A helical minibinder against a collagen-like protein from Gillisia

The starting design was a 92-residue helical minibinder, modelled against the strands and adjoining loops of a collagen-like protein from Gillisia. Nothing was measured in a laboratory: the structures and the effects on binding were all computed predictions.

Target sequence, possibly a single domain of the protein: MKKIITLLFVSAFALTSCSDDGAVGPQGPQGPEGAPGPLGQVIDIVGDFTASNEYSLSLDFTEEGIEVFESDVVLVYLKTGEDGTADGAPVEVFRMLPQTYYIGDEVLQYNYDFTFFSVLIFLDGTVADFGTLDTSFRNNQVLRIVVVPAEFARTSGVDMSNMKAVINALDIEQKNIRKKKI

Starting binder sequence: NELKIRYLKFFIRLIDEGRRNGEADVKWVRRLYIMVKLHLGKYTDLFNRIEAARNEFERKVAENKTAEEDQRASDEFLDKLRALLKEELRKQ

The predicted pose of the binder on its target:
């Protein structure tokens, strides 16, 4: 029960928002402005949640050449299935994190923290040993990471839980989304 | 290195915010460590000392029997981590 409340500490969003609370949080150095005209950046990661990685998948934005400002919002979507085929490839279905699953009397949650340096995606909940989960929850998991400018998040009117709407509003073509196996 | 300084300052702030908000339990500390390792792991001298502090923390958590003992272990690790980060920041 209390673990679910702790899970709501996905709070890289909340931490970013709470930074305004102090009014004094350091402004990160302003990097070069992003390329003229880009509305957002997207990358998919594919990996396994294992004991050796503490059931966490991470991406360093700097290593990937993804410029993230302190005001940006990071959204993460979990691939949950496929809905047919288009152009010879499966149509992937995504849902916005956090995603919560009930496994018997236990709770499994996919959640994430982010900074302007990185995103950390992790398993949490009441499950005592994630290694006992069916591998469909742990292996070959696809996470779509979307970096959204704060102005867009604030003004666009787009429902952030609707990944397709977000991707379309950012003018991103799905065929151009890079996948990184980690 | 400007990027190293940004990481050091960020993690110090994150520790302070997590403790102020009452959120710095064992799970939170473990997630913090993973992020610290991701960004500071390449600074070998600093990270060896961080890892030593983390190993002591995990040993204590493994032996603890109460939530209050767990919270004390978390606080002790965060005190050590914060001090190591501040010391490294002063060297810059």
């Amino acid at each position: 029960m209390k673990k679910i409340i702790t899970l709501l500490f996905v709070s890289a969003f909340a931490l970013t928002s709470c930074s305004d609370d102090g009014a004094v949080g350091p402004q990160g150095p302003q990097g070069p402005e992003g390329a003229p005209g880009p509305l957002g950046q997207v990358i998919d990661i594919v990996g396994d949640f294992t004991a050796s990685n503490e059931y966490s998948l991470s991406l360093d934005f700097t290593e990937e050449g993804i410029e993230v400002f302190e005001s940006d919002v990071v959204l993460v979507y979990l691939k949950t299935g496929e809905d047919g085929t288009a152009d010879g490839a499966p149509v992937e279905v995504f849902r916005m994190l956090p995603q919560t699953y009930y496994i018997g009397d236990e709770v499994l949650q996919y959640n994430y923290d982010f900074t302007f340096f990185s995103v950390l995606i992790f398993l949490d909940g009441t499950v005592a040993d994630f290694g006992t989960l069916d591998t469909s929850f742990r292996n070959n998991q696809v996470l779509r990471i979307v970096v959204v400018p704060a102005e867009f998040a604030r003004t666009s009117g787009v429902d952030m839980s609707n990944m397709k709407a977000v991707i379309n509003a950012l003018d991103i073509e799905q065929k151009n989304i890079r996948k990184k196996k980690i | 290195n400007e990027l190293k300084i940004r990481y050091l300052k960020f993690f110090i702030r994150l520790i302070d915010e997590g403790r102020r908000n009452g959120e710095a339990d064992v799970k939170w500390v473990r997630r913090l460590y993973i992020m610290v390792k991701l960004h500071l792991g390449k600074y070998t001298d600093l990270f060896n000392r961080i890892e030593a502090a983390r190993n002591e923390f995990e040993r204590k958590v493994a032996e603890n029997k109460t939530a209050e003992e767990d919270q004390r272990a978390s606080d002790e690790f965060l005190d050590k981590l914060r001090a190591l980060l501040k010391e490294e920041l002063r060297k810059q």

On the binder's first helix, Arg6, Tyr7 and Phe10 gathered around target Phe117, while Arg13 formed a salt bridge with target Glu70. The second helix laid Ile34 and Met35 against target Leu120. At one end of it, Lys27 paired with target Asp124, and Arg31 with Asp113 and Asp124; at the other, His39 hydrogen-bonded to target Ser118. From the third helix, Arg54 reached target Glu54. Each candidate was made from the best design so far, the incumbent, and compared with it.

The mutation L38S, in the second helix, was predicted to impair binding. Leu38 had only grazed target Ser58, Leu59, Asp60 and Ser118, yet the serine candidate could not be placed reliably on the target. Leucine may have sheltered the nearby contacts or supported the helix better than a small polar residue could.

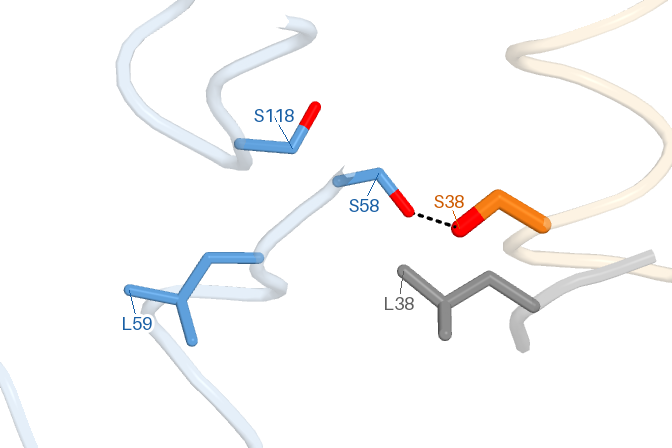
L38S is shown with the old side chain in gray, the new one in orange, and target Ser58, Leu59 and Ser118 in blue. Throughout, dashed lines are the polar contacts of just the one model drawn; the discussion ignores those that don't recur across predictions.

G41S, in a binder loop, was predicted to improve binding and was carried forward. Neither glycine nor serine made a lasting contact with the target, so the contacts did not explain the gain. Serine may have restrained a flexible stretch of backbone.

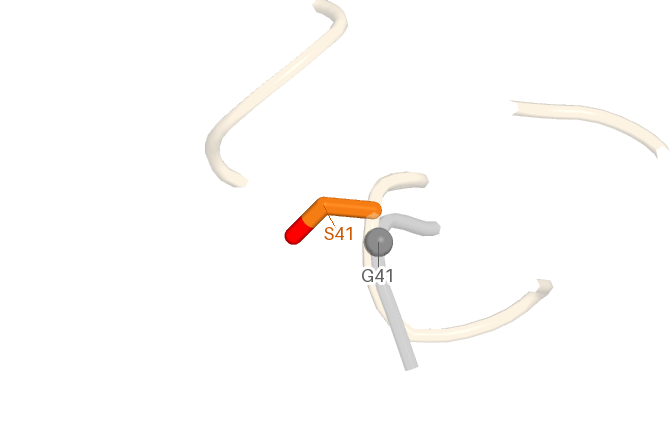
G41S is shown with no target residue close enough to draw.

With H39I, in the second helix, predicted binding was severely impaired. His39 had hydrogen-bonded to target Asp60 and Ser118 while resting against Asp60 and Phe117, and the candidate had no dependable docked position. Isoleucine offers neither a flat ring nor side-chain hydrogen bonds, both of which probably suited this partly polar site.

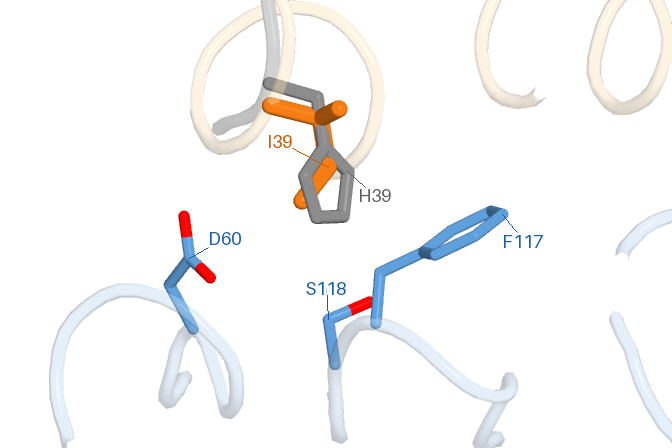
H39I is shown beside target Asp60, Phe117 and Ser118.

I34V shortened a side chain in the middle of the same helix and was predicted to impair binding. Ile34 had lain against target Glu54 and Leu120; with valine, the arrangement of the complex became uncertain. Both residues are branched and nonpolar, which suggested that reach mattered here.

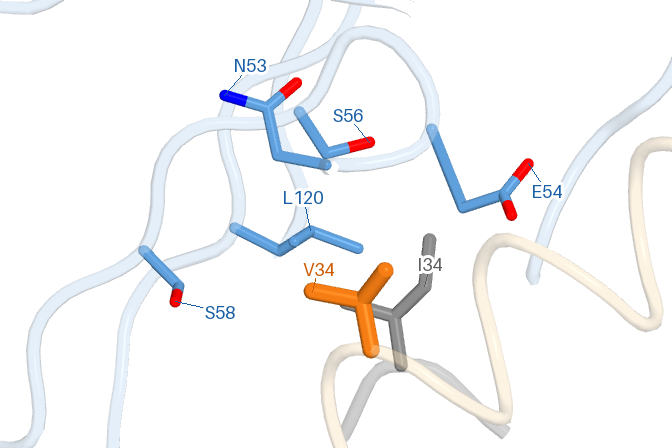
I34V is shown among target Asn53, Glu54, Ser56, Ser58 and Leu120.

A large impairment of binding was predicted for K27L, near the start of the second helix. Lys27 had formed a salt bridge with target Asp124, and no convincing complex emerged with leucine. The likely cost was the removal of a positive partner for the aspartate.

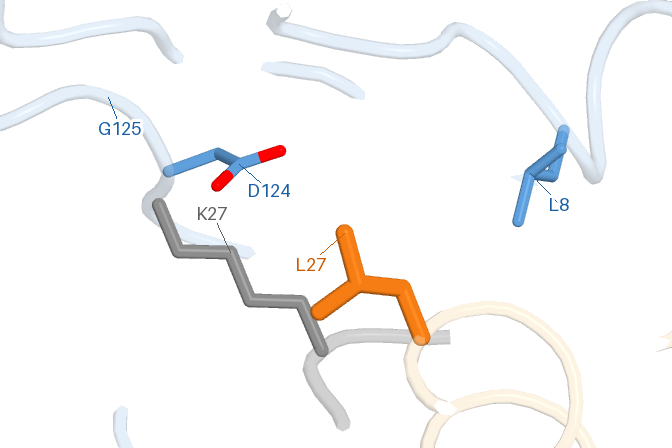
K27L is shown with target Leu8, Asp124 and Gly125.

In the first helix, Y7W was predicted to impair binding greatly. Tyr7 had rested against target Phe117, whereas the tryptophan candidate found no clear seat. The side chain remained aromatic, but its larger double ring may have fitted poorly among the residues surrounding the phenylalanine.

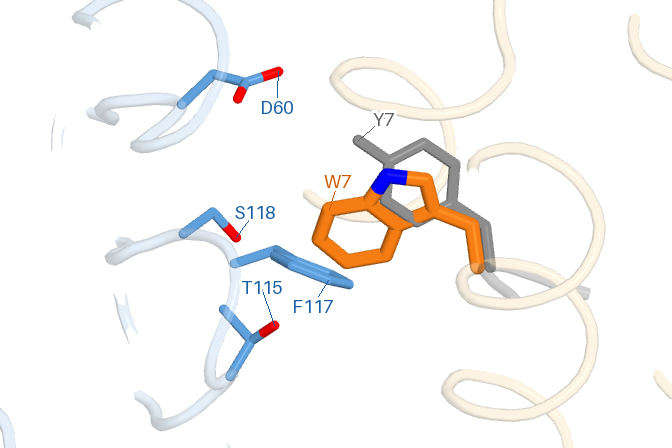
Y7W is shown near target Asp60, Thr115, Phe117 and Ser118.

The double mutation R13E/R54Y, spanning the first and third helices, was predicted to impair binding. In the incumbent, Arg13 lay against target Thr16 and hydrogen-bonded to its backbone, while Arg54 paired with target Glu54. The candidate's placement was doubtful. Making the binder more negative plausibly suited this acidic surface poorly, but the comparison could not divide the effect between the mutations.

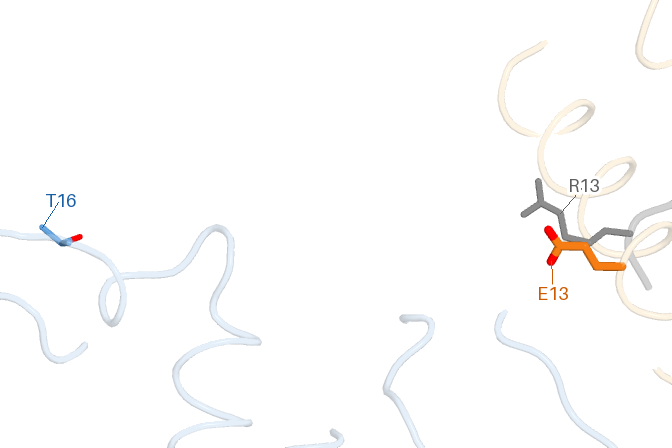
R13E is shown beside target Thr16.

E17N, farther along the first helix, sharply impaired predicted binding. Glu17 had touched target Thr16, and the asparagine candidate could not be docked with confidence. That contact alone hardly explained so large an effect; asparagine's weaker tendency to form helices may have contributed.

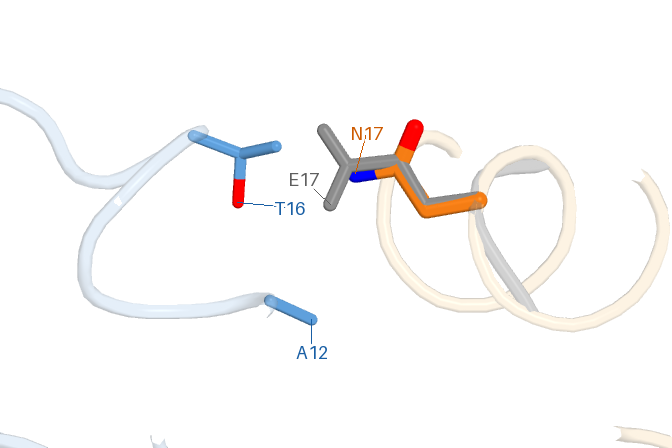
E17N is shown laid onto the earlier design's pose, with target Ala12 and Thr16.

M35K, in the second helix, was predicted to improve binding. Like methionine, lysine lay against target Leu120, but it also formed a salt bridge with target Asp113. The binder shifted: its Arg31 exchanged a bridge to Asp113 for one to Asp124, and its Arg13 stopped packing against target Thr16. A hydrocarbon stem with a charged tip appeared well matched to a nonpolar patch bordered by an acid. The mutation joined G41S in the incumbent.

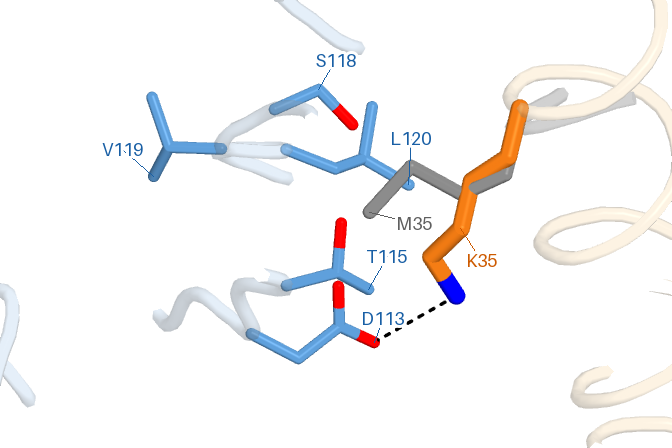
M35K is shown with target Asp113, Thr115, Ser118, Val119 and Leu120.

For Y7F/K27E, the prediction was heavily impaired binding. Tyr7 had contacted target Phe117 and Lys27 had paired with target Asp124, but the candidate yielded no trustworthy arrangement. Repulsion between glutamate and aspartate would agree with the result for K27L, although the loss of the tyrosine hydroxyl was not tested separately and could also have mattered.

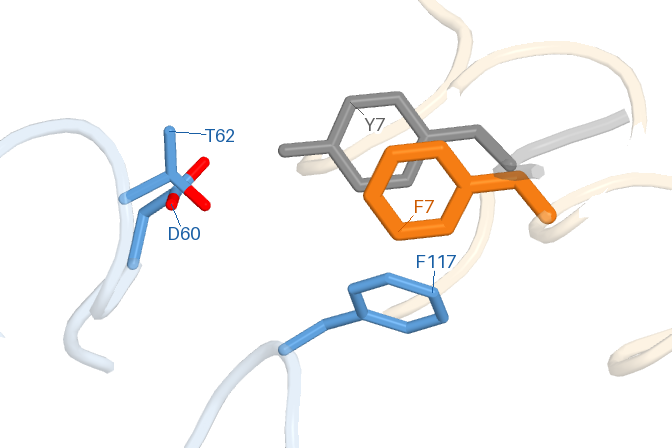
Y7F is shown near target Asp60, Thr62 and Phe117.

R31F put an aromatic ring on the second helix and was predicted to impair binding severely. Arg31 had stretched across target Leu120 and Phe122 while forming a salt bridge with Asp124. With phenylalanine, the binding mode was unresolved. A ring might suit the nonpolar neighbours, but it presumably could not replace arginine's charge and flexible reach.

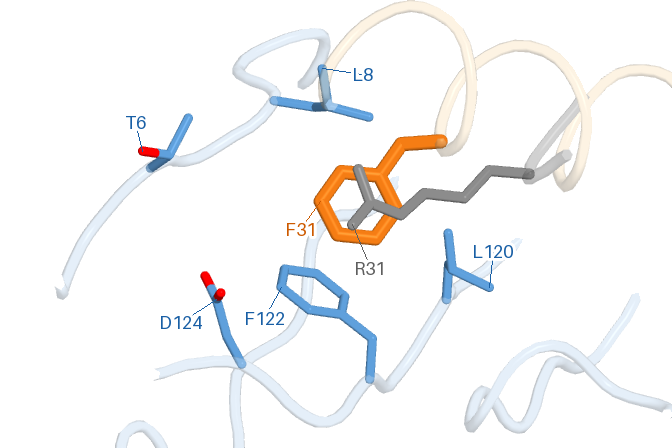
R31F is shown with target Thr6, Leu8, Leu120, Phe122 and Asp124.

Taken alone, R54Y was predicted to impair binding. The third helix lost its salt bridge to target Glu54, and tyrosine made no persistent contact in its place. Binder Lys37 took up the pairing with the glutamate, apparently without making up for the change.

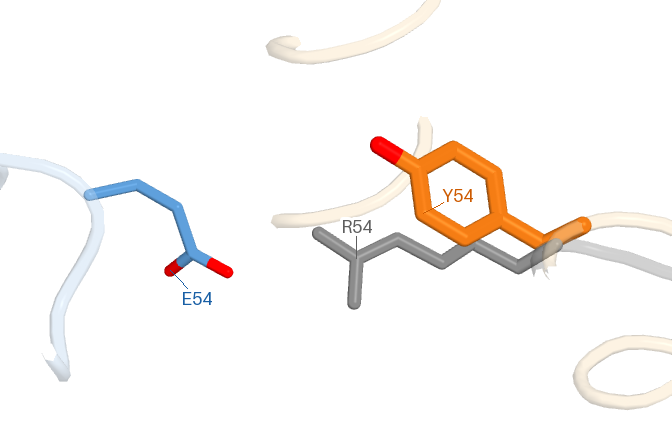
Binder mutation R54Y is shown beside target Glu54.

Predicted binding improved with F10L, in the first helix. Leucine kept the contacts that phenylalanine had made with target Thr115 and Phe117, and binder Leu3 now reached Phe117 as well. The smaller side chain may have let the helix settle more closely around the target's ring. This candidate became the incumbent.

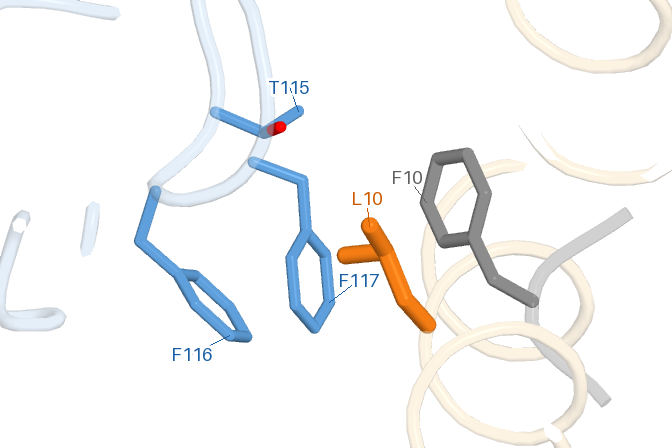
F10L is shown against target Thr115, Phe116 and Phe117.

R54H left predicted binding essentially unchanged, and the incumbent was retained. The salt bridge to target Glu54 disappeared, histidine found no regular partner, and the binder shifted. The bridge therefore seemed dispensable, and the earlier result with tyrosine probably reflected something beyond its loss, perhaps the bulk of that ring.

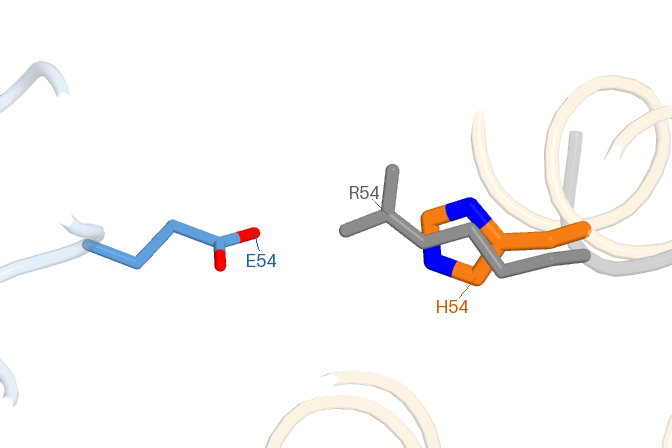
Binder mutation R54H is shown beside target Glu54.

I34A, in the second helix, was predicted to impair binding greatly. In this incumbent Ile34 rested on target Glu54, and with alanine no reliable complex was obtained. Together with the milder loss for valine in an earlier incumbent, this suggested that the position needed enough bulk to fill the space between helix and target.

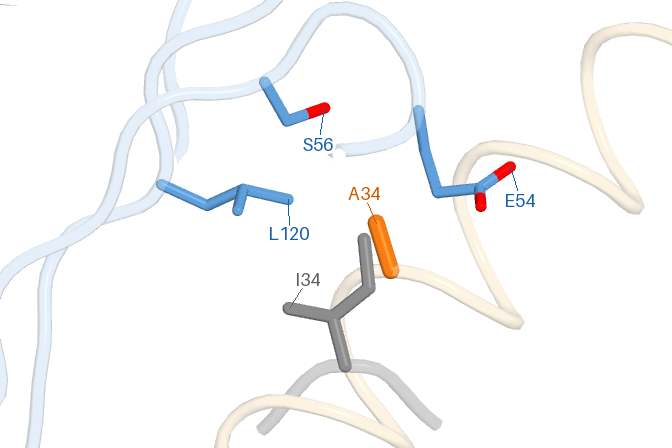
I34A is shown with target Glu54, Ser56 and Leu120.

A turn earlier in that helix, R30S strongly impaired predicted binding. Arginine and serine alike only brushed target Glu54, though the binder moved and its Ile34 regained contact with target Leu120. These contacts did not account for the loss. Arginine may have supplied longer-range attraction to the acidic surface or stabilized the helix.

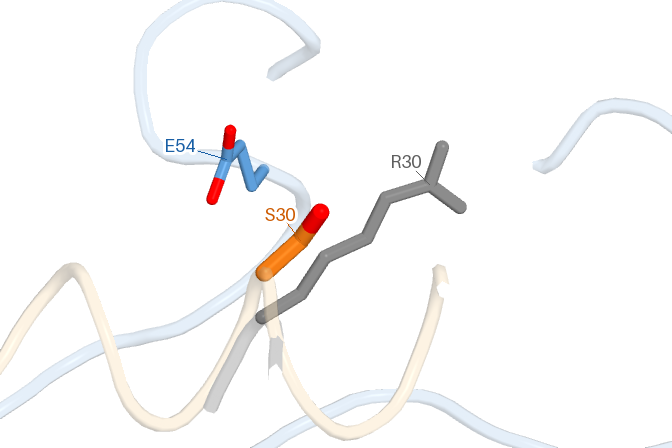
R30S is shown near target Glu54.

G18A/R49K, in the first and third helices, was predicted to improve binding, and both mutations were kept. Neither position engaged the target steadily before or after, although binder Lys35 recovered its packing against target Leu120, which had lapsed in the incumbent. Alanine generally stabilizes a helix relative to glycine, but neither mutation could be credited on its own.

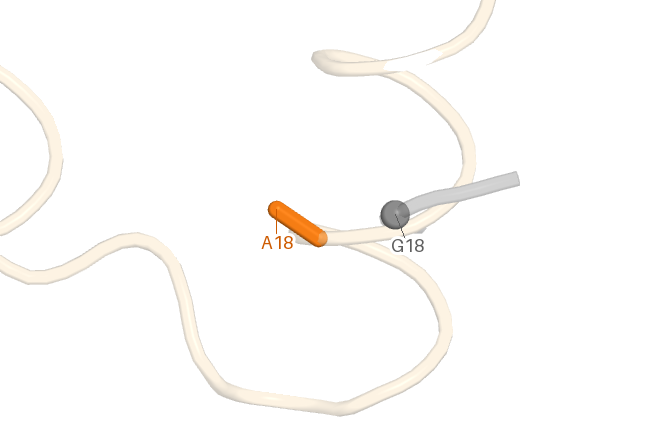
G18A is shown with no target residue near enough to draw.

L10F restored the original residue in the first helix and was predicted to impair binding severely. Phenylalanine touched target Phe116 in addition to Thr115 and Phe117, but the binder shifted and its Leu3 lost contact with Phe117. This mirrored F10L and supported the inference that extra bulk here came at the expense of the helix's overall fit.

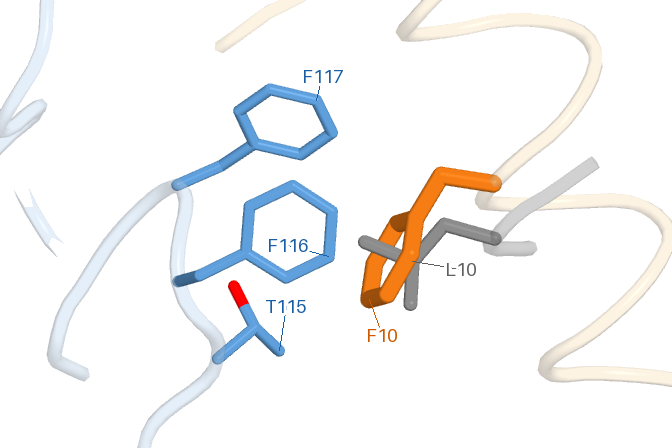
L10F is shown against target Thr115, Phe116 and Phe117.

The best design overall carried F10L/G18A/M35K/G41S/R49K. Its predicted binding was greatly improved over the start, and its interface was modelled with confidence.

Final binder sequence: NELKIRYLKLFIRLIDEARRNGEADVKWVRRLYIKVKLHLSKYTDLFNKIEAARNEFERKVAENKTAEEDQRASDEFLDKLRALLKEELRKQ

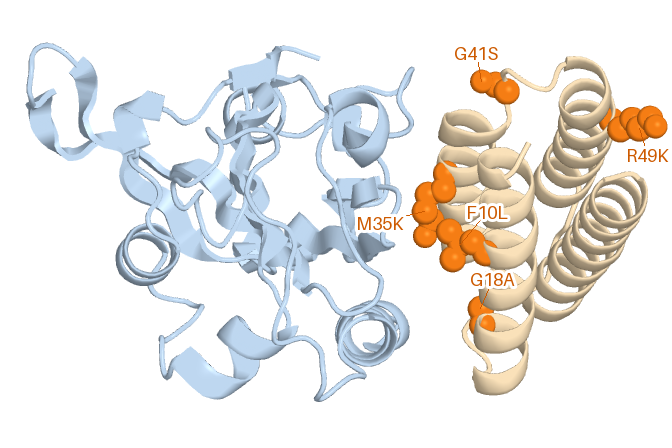
The whole final complex is shown with the target in pale blue, the binder in pale orange, and the side chains that differ from the start as orange spheres.

The predictions favored a binder that enclosed target Phe117 with Leu3, Arg6, Tyr7 and Leu10 of its first helix, with leucine preferred to phenylalanine at position 10 and tyrosine to tryptophan at position 7. On the second helix they favored long, positive side chains: Lys27 for target Asp124, Arg31 across target Leu120 and Phe122, and Lys35 for both Leu120 and Asp113. That helix also did best with substantial nonpolar residues at Ile34 and Leu38, and with the polar ring of His39 hydrogen-bonding to target Asp60 and Ser118.

The changes to avoid, by the same predictions, were enlarging the side chains around target Phe117, trimming binder positions 34 or 38, making position 39 purely nonpolar, and removing positive charge from the second helix. Binder position 54 tolerated histidine but not tyrosine. Residues with little or no target contact also counted: the predictions favored keeping binder Glu17 and Arg30, placing serine at position 41, and carrying Ala18 and Lys49 together.